How does a small protein grip a surface where oily side chains, exposed backbone and charged groups lie side by side? That is the problem posed by this LRRNT domain-containing protein from Euteleostomi, whose site combines leucine-rich strands with loops of mixed character.

The target sequence: MSVTVSQCCRCEANVVDCSNLRLTKFPQHLPASTTELRLNNNDISVLEATGVFKTLSQLKKINLSNNKISEIEDGVFEGAGSVMELHLTANHLDSVRGTMFRGMGGVRMLMLRNNRISCIHNGSFTGLTNVRLLSLYDNQLHTIMPGAFDTLPHLSTL

The starting minibinder, 64 residues long: MKKTIIINGKEFEIEKVSDLEDAIKKSSDDPFIIIFSTKKGVFILIKYRSPDGKKEKKTYRLKR

Predicted structure:
């Protein structure tokens, strides 16, 4: 447990604001009542699969914009089914794997603006059945497989 | 770059990507919107279900 990291974040009205703290790691011991997690403008480079979201059943919004994220481990988002908005704008992602967002079946807004993504393949967004807005603006896209977006969202469930 | 787009029959004026995000929040329906950019421009793909239940798809191109 890093008591120092948890004591540096400002907590108000179920918003945990850890922005602009030069964090290199995802914080530990987040309150279970957290509805919004602000981690924008830090130095996180890898999202590690630690199971942190399994206790955060009220979490609706995650802001990871303006970090240095180049890798998201499979399973990072297990337990994050309540999350509706994931902001990954201005990071260093170069691809979208179909397993990358596993656990986020409830997400409605996925912001991948200003990354380095060059290709979108069939299956890249598998399981994201509630996405309403997907932004890949300001990436390096040169290949989008035919049908790559047809799984977003799954229309037969309306 | 300034473009008028149609979301579920309503017109929205889009000057930048944040304008589109605001337009989505004002929509009474829940459409499927994808925004992406290539060297040839900014593209907006809208997928939605019409009132008669049919799946519909519209693509808009904004010049860079």
């Amino acid at each position: 447990m890093s008591v120092t990291v948890s004591q540096c974040c400002r907590c108000e009205a179920n918003v945990v604001d850890c922005s602009n703290l030069r964090l290199t790691k995802f914080p530990q011991h987040l309150p279970a009542s957290t509805t919004e997690l602000r981690l924008n403008n830090n130095d996180i480079s890898v999202l590690e699969a630690t199971g942190v979201f399994k206790t955060l059943s009220q979490l609706k919004k995650i802001n990871l914009s303006n970090n240095k994220i180049s890798e998201i481990e499979d399973g990072v988002f297990e337990g994050a089914g309540s999350v509706m908005e994931l902001h990954l704008t201005a990071n260093h992602l170069d691809s979208v794997r179909g397993t990358m967002f596993r656990g986020m079946g409830g997400v409605r807004m996925l912001m991948l603006r200003n990354n380095r993504i060059s290709c979108i393949h069939n299956g890249s967004f598998t399981g994201l059945t509630n996405v309403r807005l997907l932004s890949l603006y300001d990436n390096q896209l040169h290949t989008i497989m035919p049908g790559a977006f047809d799984t977003l969202p799954h229309l037969s469930t309306l | 770059m300034k473009k008028t787009i149609i979301i579920n029959g309503k017109e929205f004026e889009i000057e930048k990507v944040s304008d589109l995000e605001d337009a989505i929040k004002k929509s009474s329906d829940d459409p499927f919107i994808i925004i992406f950019s290539t060297k040839k421009g900014v593209f907006i793909l809208i997928k939605y279900r019409s009132p008669d239940g049919k799946k519909e798809k519209k693509t808009y191109r904004l010049k860079r």

All structures and outcomes here are computed, and none has been tested by experiment. Mutations are always in the binder, and each trial is made from the running best and compared with it.

Does binding go down after R64L?

Prediction: No, it stays level. The binder's loop residue Arg64 forms a salt bridge with the target's Asp138, whereas leucine only grazes the target's Tyr137. That charge pair seems dispensable, and the starting design remains the running best.

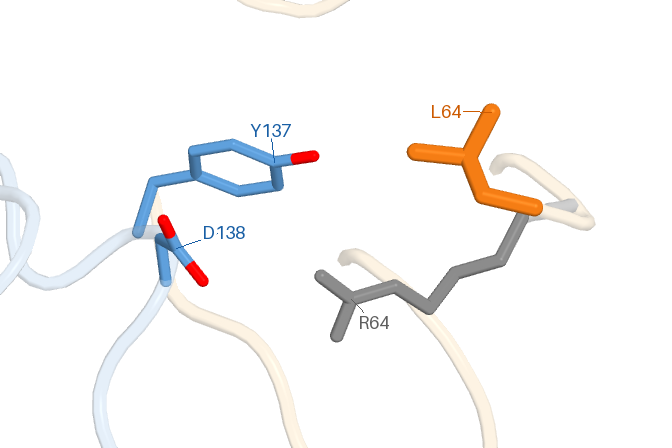
R64L near the target's Tyr137 and Asp138, with the old side chain gray, the new one orange and target residues blue. The close-ups each come from a single predicted structure, whose polar contacts are dashed; the text goes by what most predictions agree on, which may be fewer bonds.

Do I33K and R64N together make a better or a worse binder?

Prediction: A worse one. The binder's Ile33, in strand 3, makes backbone hydrogen bonds with the target's Arg132 and Leu134 and rests against its Leu133. The variant has no reliable pose. Lysine beside that leucine and arginine is a plausible culprit, but it is not tested alone.

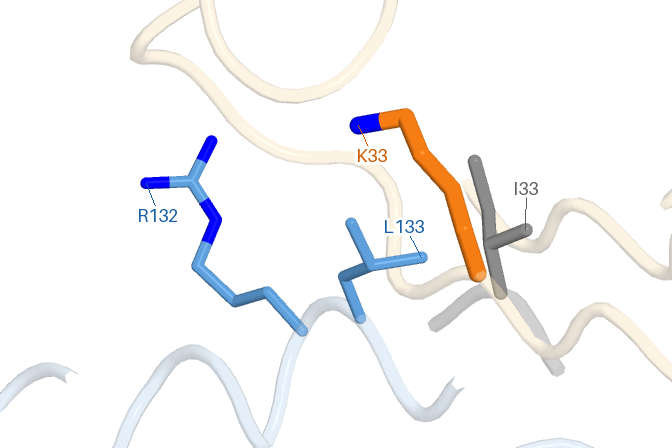
I33K beside the target's Arg132 and Leu133.

What do S28G and K47I do to the strength of the complex?

Prediction: They weaken it, leaving the binder's placement uncertain. Neither the binder's Ser28, in a loop, nor its Lys47, in strand 4, holds a steady target contact beforehand, so the contacts offer no explanation.

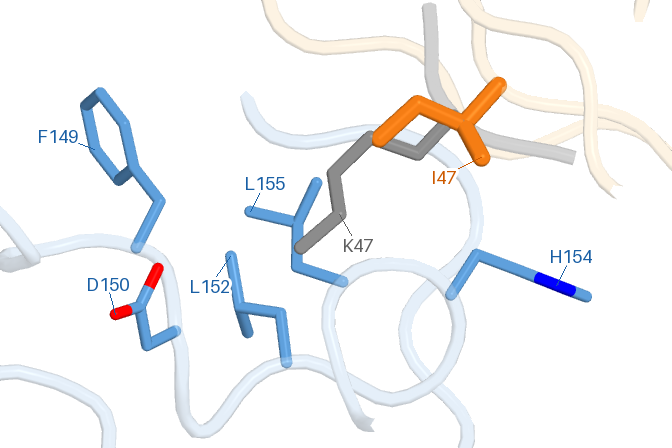
K47I near the target's Phe149, His154 and Leu155.

Is the I34P variant a weaker or stronger partner?

Prediction: Weaker, it appears, with no dependable pose. The binder's Ile34 lies against the target's Leu134 and Phe149. Proline lacks a backbone NH and probably distorts strand 3 just where it pairs with the target.

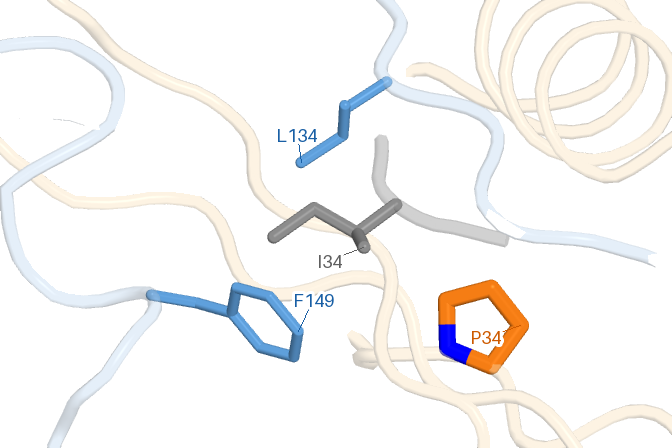
I34P laid onto the earlier pose, with the target's Leu134 and Phe149.

Does binding drop with P31A and F36V?

Prediction: Yes, and no clear pose emerges. In strand 3, the binder's Pro31 only brushes the target's Arg132, while its Phe36 nestles among the target's Leu136, Leu141 and Ile144. Valine may underfill that space, though either mutation could contribute. The starting design stands.

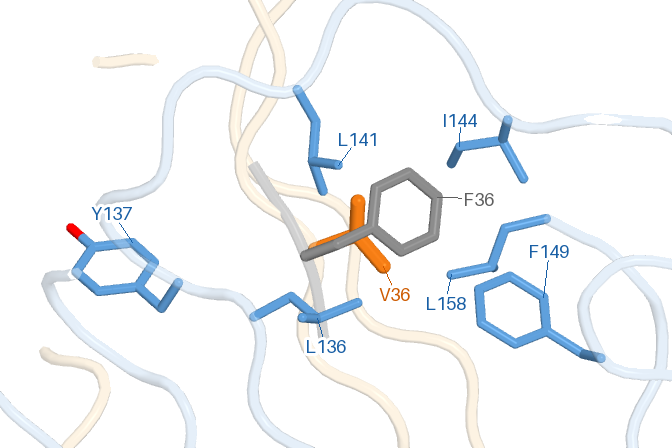
F36V among the target's Leu136, Leu141 and Ile144.

Does V17A give a better or a worse binder?

Prediction: A worse binder, with no settled position on the target. The binder's Val17, in helix 1, leans on the target's Tyr137. Alanine may be too small to cover the ring or to support the helix.

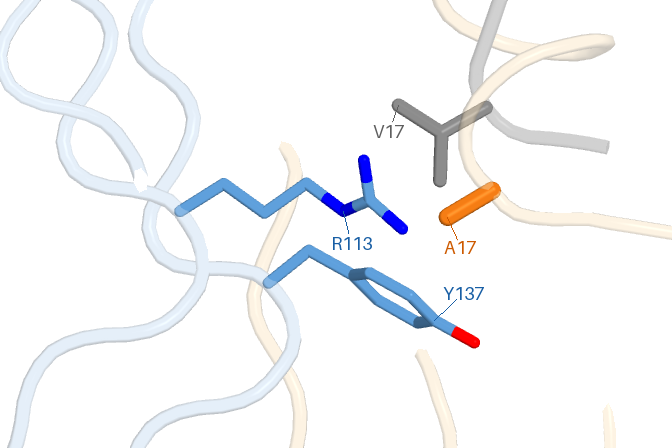
V17A near the target's Arg113 and Tyr137.

How does R49H affect the strength of the complex?

Prediction: It weakens it, and the pose becomes uncertain. The binder's Arg49, in strand 4, scarcely reaches the target's Leu158, a contact too slight to explain the loss.

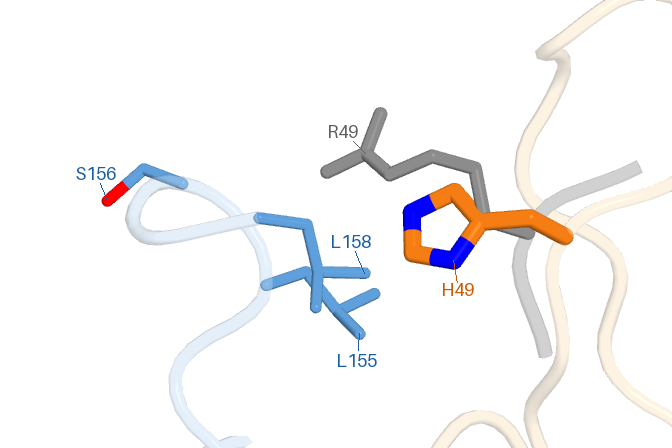
R49H laid onto the earlier pose, near the target's Ser156 and Leu158.

Is the V17I variant a weaker or stronger partner?

Prediction: Apparently neither. Isoleucine meets the target's Tyr137 as valine does. Taken with the alanine result, this suggests that a branched side chain suits the position, while an extra carbon adds little. The binder keeps Val17.

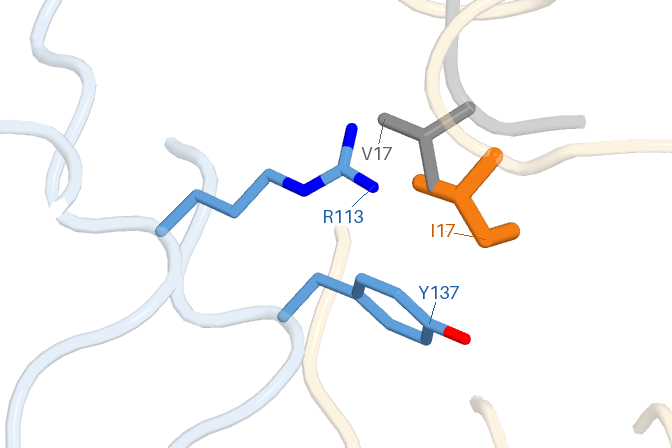
V17I near the target's Arg113 and Tyr137.

Does binding fall after F36D?

Prediction: Yes, it falls, and no trustworthy pose remains. Aspartate replaces the binder's ring among the target's Leu136, Leu141 and Ile144. Stripping water from a charge in such oily surroundings is costly, and the lost bulk probably hurts too.

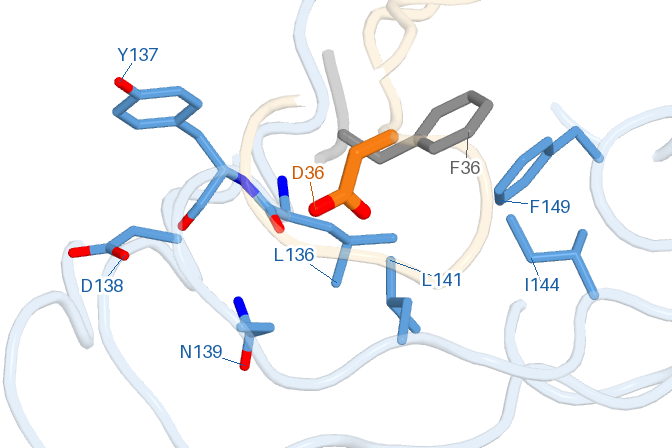
F36D laid onto the earlier pose, with the target's Leu136, Leu141 and Ile144.

Is the binder better or worse with F32M and I35V?

Prediction: Neither; it stays comparable. In strand 3, the binder's Phe32 contacts the target's Leu152, Pro153 and Leu155, whereas methionine contacts Val131, Arg132 and Leu152. At binder position 35, valine gives up isoleucine's contact with the target's Leu133 but keeps the backbone bonds to Leu134 and Leu136. Neither mutation is retained.

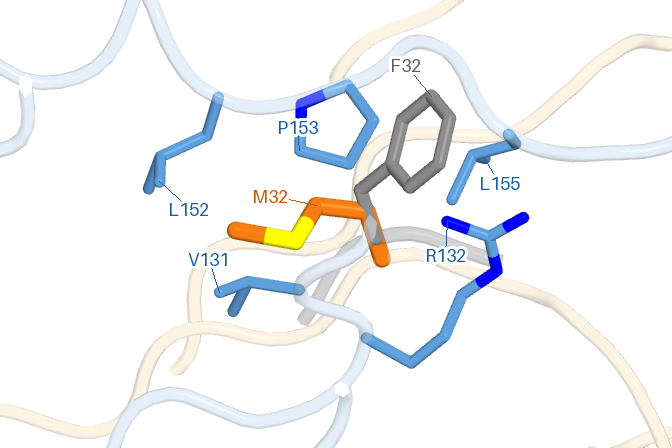
F32M near the target's Val131, Arg132 and Leu152.

What does K57N do to the strength of the complex?

Prediction: Nothing notable. The binder's Lys57, in strand 5, has no lasting target contact, while asparagine hydrogen-bonds to the target's Thr157. Such a bond may merely replace one with water. The starting design is still the running best.

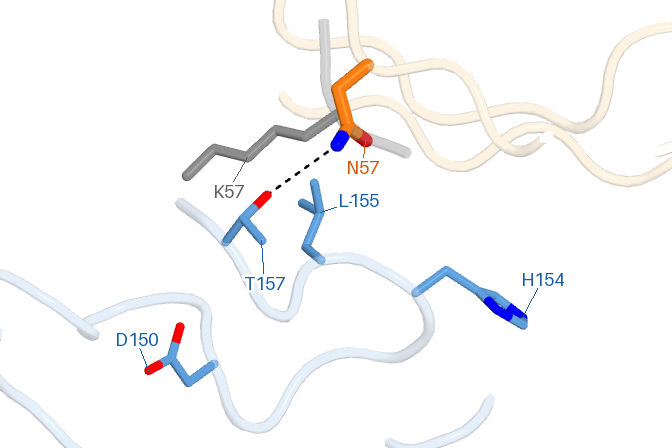
K57N near the target's Thr157.

Do I24V and P31L make a weaker or stronger partner?

Prediction: Stronger, it appears, and this becomes the running best. At binder position 24, in helix 1, isoleucine contacts the target's Leu133; valine also reaches Met109 and Arg132. The binder's Leu31, like the proline, just skims that arginine.

Elsewhere, the binder's Asp29 gains a salt bridge with the target's Arg132, and its Lys25 gains one with Glu85, though close to the target's like-charged Lys61. The binder's Val17 loses the target's Tyr137. The helix may have resettled, but neither mutation can take sole credit.

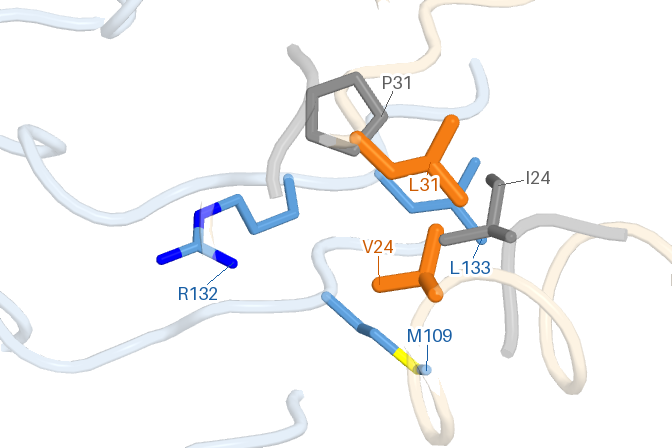
I24V and P31L with the target's Met109, Arg132 and Leu133.

Does binding go down after F32L?

Prediction: No, it goes up, and the mutation is carried forward. In the running best, the binder's Phe32 spans the target's Val131, Arg132, Leu152, Pro153 and Leu155; leucine keeps only Val131 and Arg132. The binder's Ile34 and Lys47 also lose contact with the target's Leu155 and His154, respectively. Lost contacts do not explain a gain, though a smaller side chain might let the strand sit more comfortably.

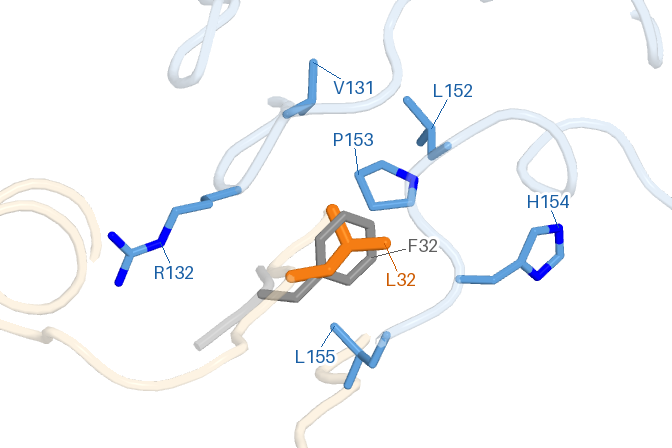
F32L near the target's Val131, Arg132 and Leu152.

Does Y48W make a better or a worse binder?

Prediction: Neither, so tyrosine stays. The binder's Tyr48, in strand 4, hardly meets the target's Leu155, and tryptophan finds no steady contact. The larger ring seems to have nothing on the target to hold.

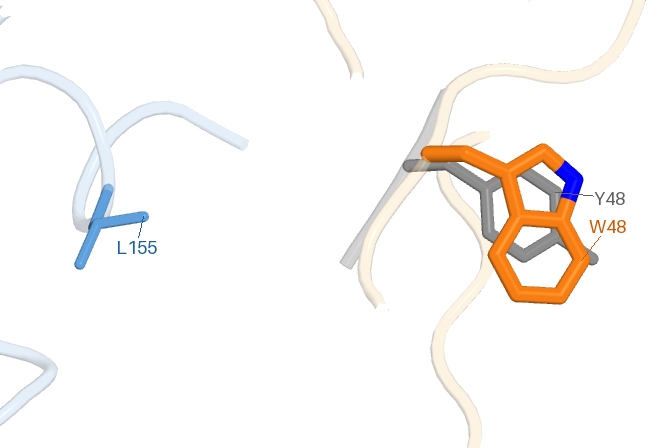
Y48W near the target's Leu155.

What does K39I do to the strength of the complex?

Prediction: Little, and it is not kept. At this binder loop position, lysine and isoleucine alike only graze the target's Leu141. The binder's Lys25 also moves clear of the target's Lys61, without evident benefit.

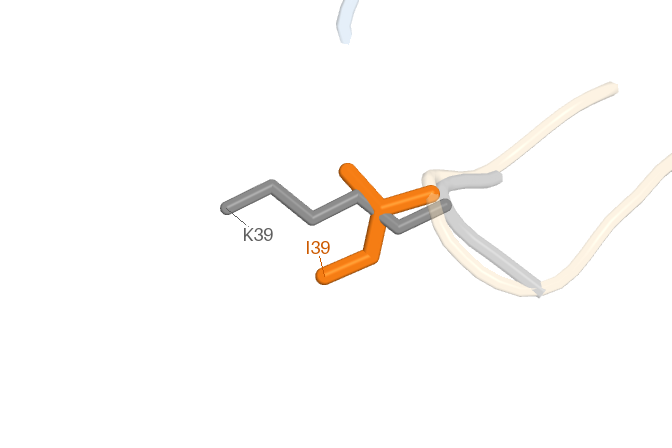
K39I, with no target residue close enough to be drawn.

Is the variant with K25M and I33V a weaker or stronger partner?

Prediction: Stronger, it appears, giving a new running best. In helix 1, the binder's Met25 keeps lysine's contact with the target's Met109 without bringing a positive charge near Lys61. The binder's Val33 preserves isoleucine's backbone bonds and its contact with the target's Leu133.

The binder's Glu21 now engages the target's Arg113 and Ser135, and its Leu45 reaches Phe149, while its Val24 and Ile35 shed some contacts. Charge relief may help, but the previous trial eased that repulsion without gain, and these two mutations are not separated.

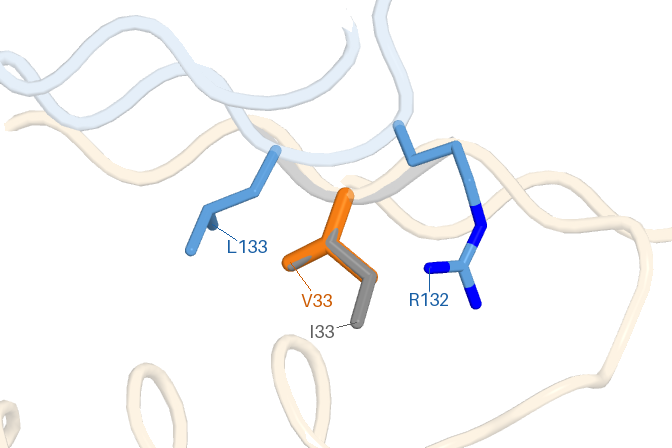
I33V beside the target's Arg132 and Leu133.

Does binding drop after S18E?

Prediction: No, it rises, and the mutation is kept. The binder's Ser18, in helix 1, barely reaches the target's Arg113. Glutamate lies along it and forms a salt bridge, so both length and charge probably help. The binder's Ser27, Ile35 and Lys55 also gain contacts with the target's Arg132, Tyr137 and Leu155, respectively.

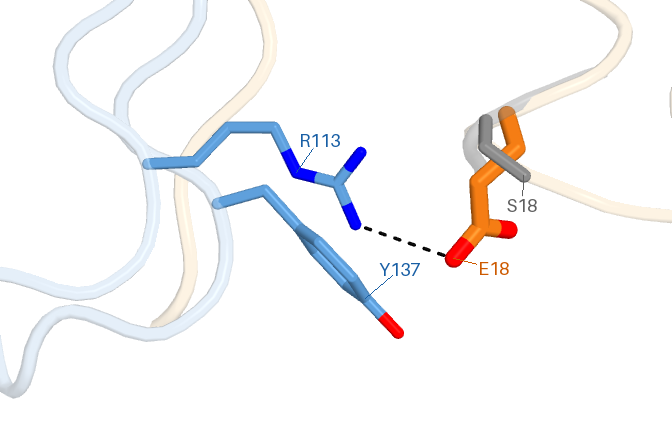
S18E near the target's Arg113 and Tyr137.

This last variant is the best overall, carrying S18E, I24V, K25M, P31L, F32L and I33V. It has a confidently modelled interface and is predicted to bind far better than the starting design.

The final sequence: MKKTIIINGKEFEIEKVEDLEDAVMKSSDDLLVIIFSTKKGVFILIKYRSPDGKKEKKTYRLKR

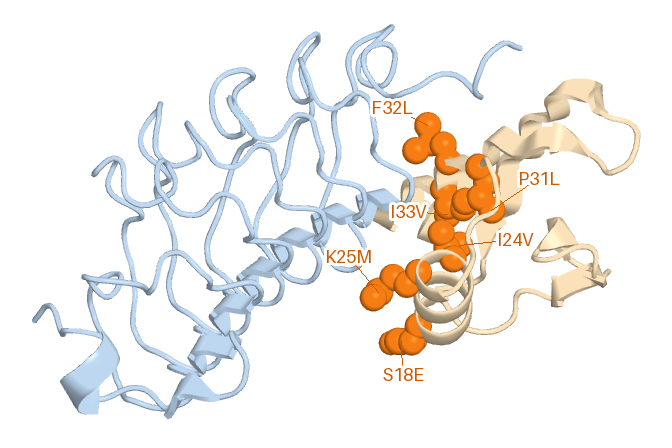
The final complex, with the target pale blue, the binder pale orange and side chains changed from the start as orange spheres.

So what does this target want? The predictions favor a regular binder strand whose positions 33, 35 and 37 pair their backbone with the target's Arg132, Leu134, Leu136 and Leu141. Its side chains should be nonpolar from 32 to 36: leucine over phenylalanine at 32, branched residues at 33 to 35, and a large ring at 36 among the target's Leu136, Leu141 and Ile144.

On the binder's helix, they favor valine or isoleucine at 17 against the target's Tyr137, nonpolar residues at 24 and 25 over its Leu133 and Met109, and glutamates at 18 and 21 facing its Arg113.

They argue against proline at binder position 34, charge at 36 and possibly 33, alanine at 17 and histidine in place of Arg49. Extra bulk or an isolated polar contact at the fringe brings little predicted benefit.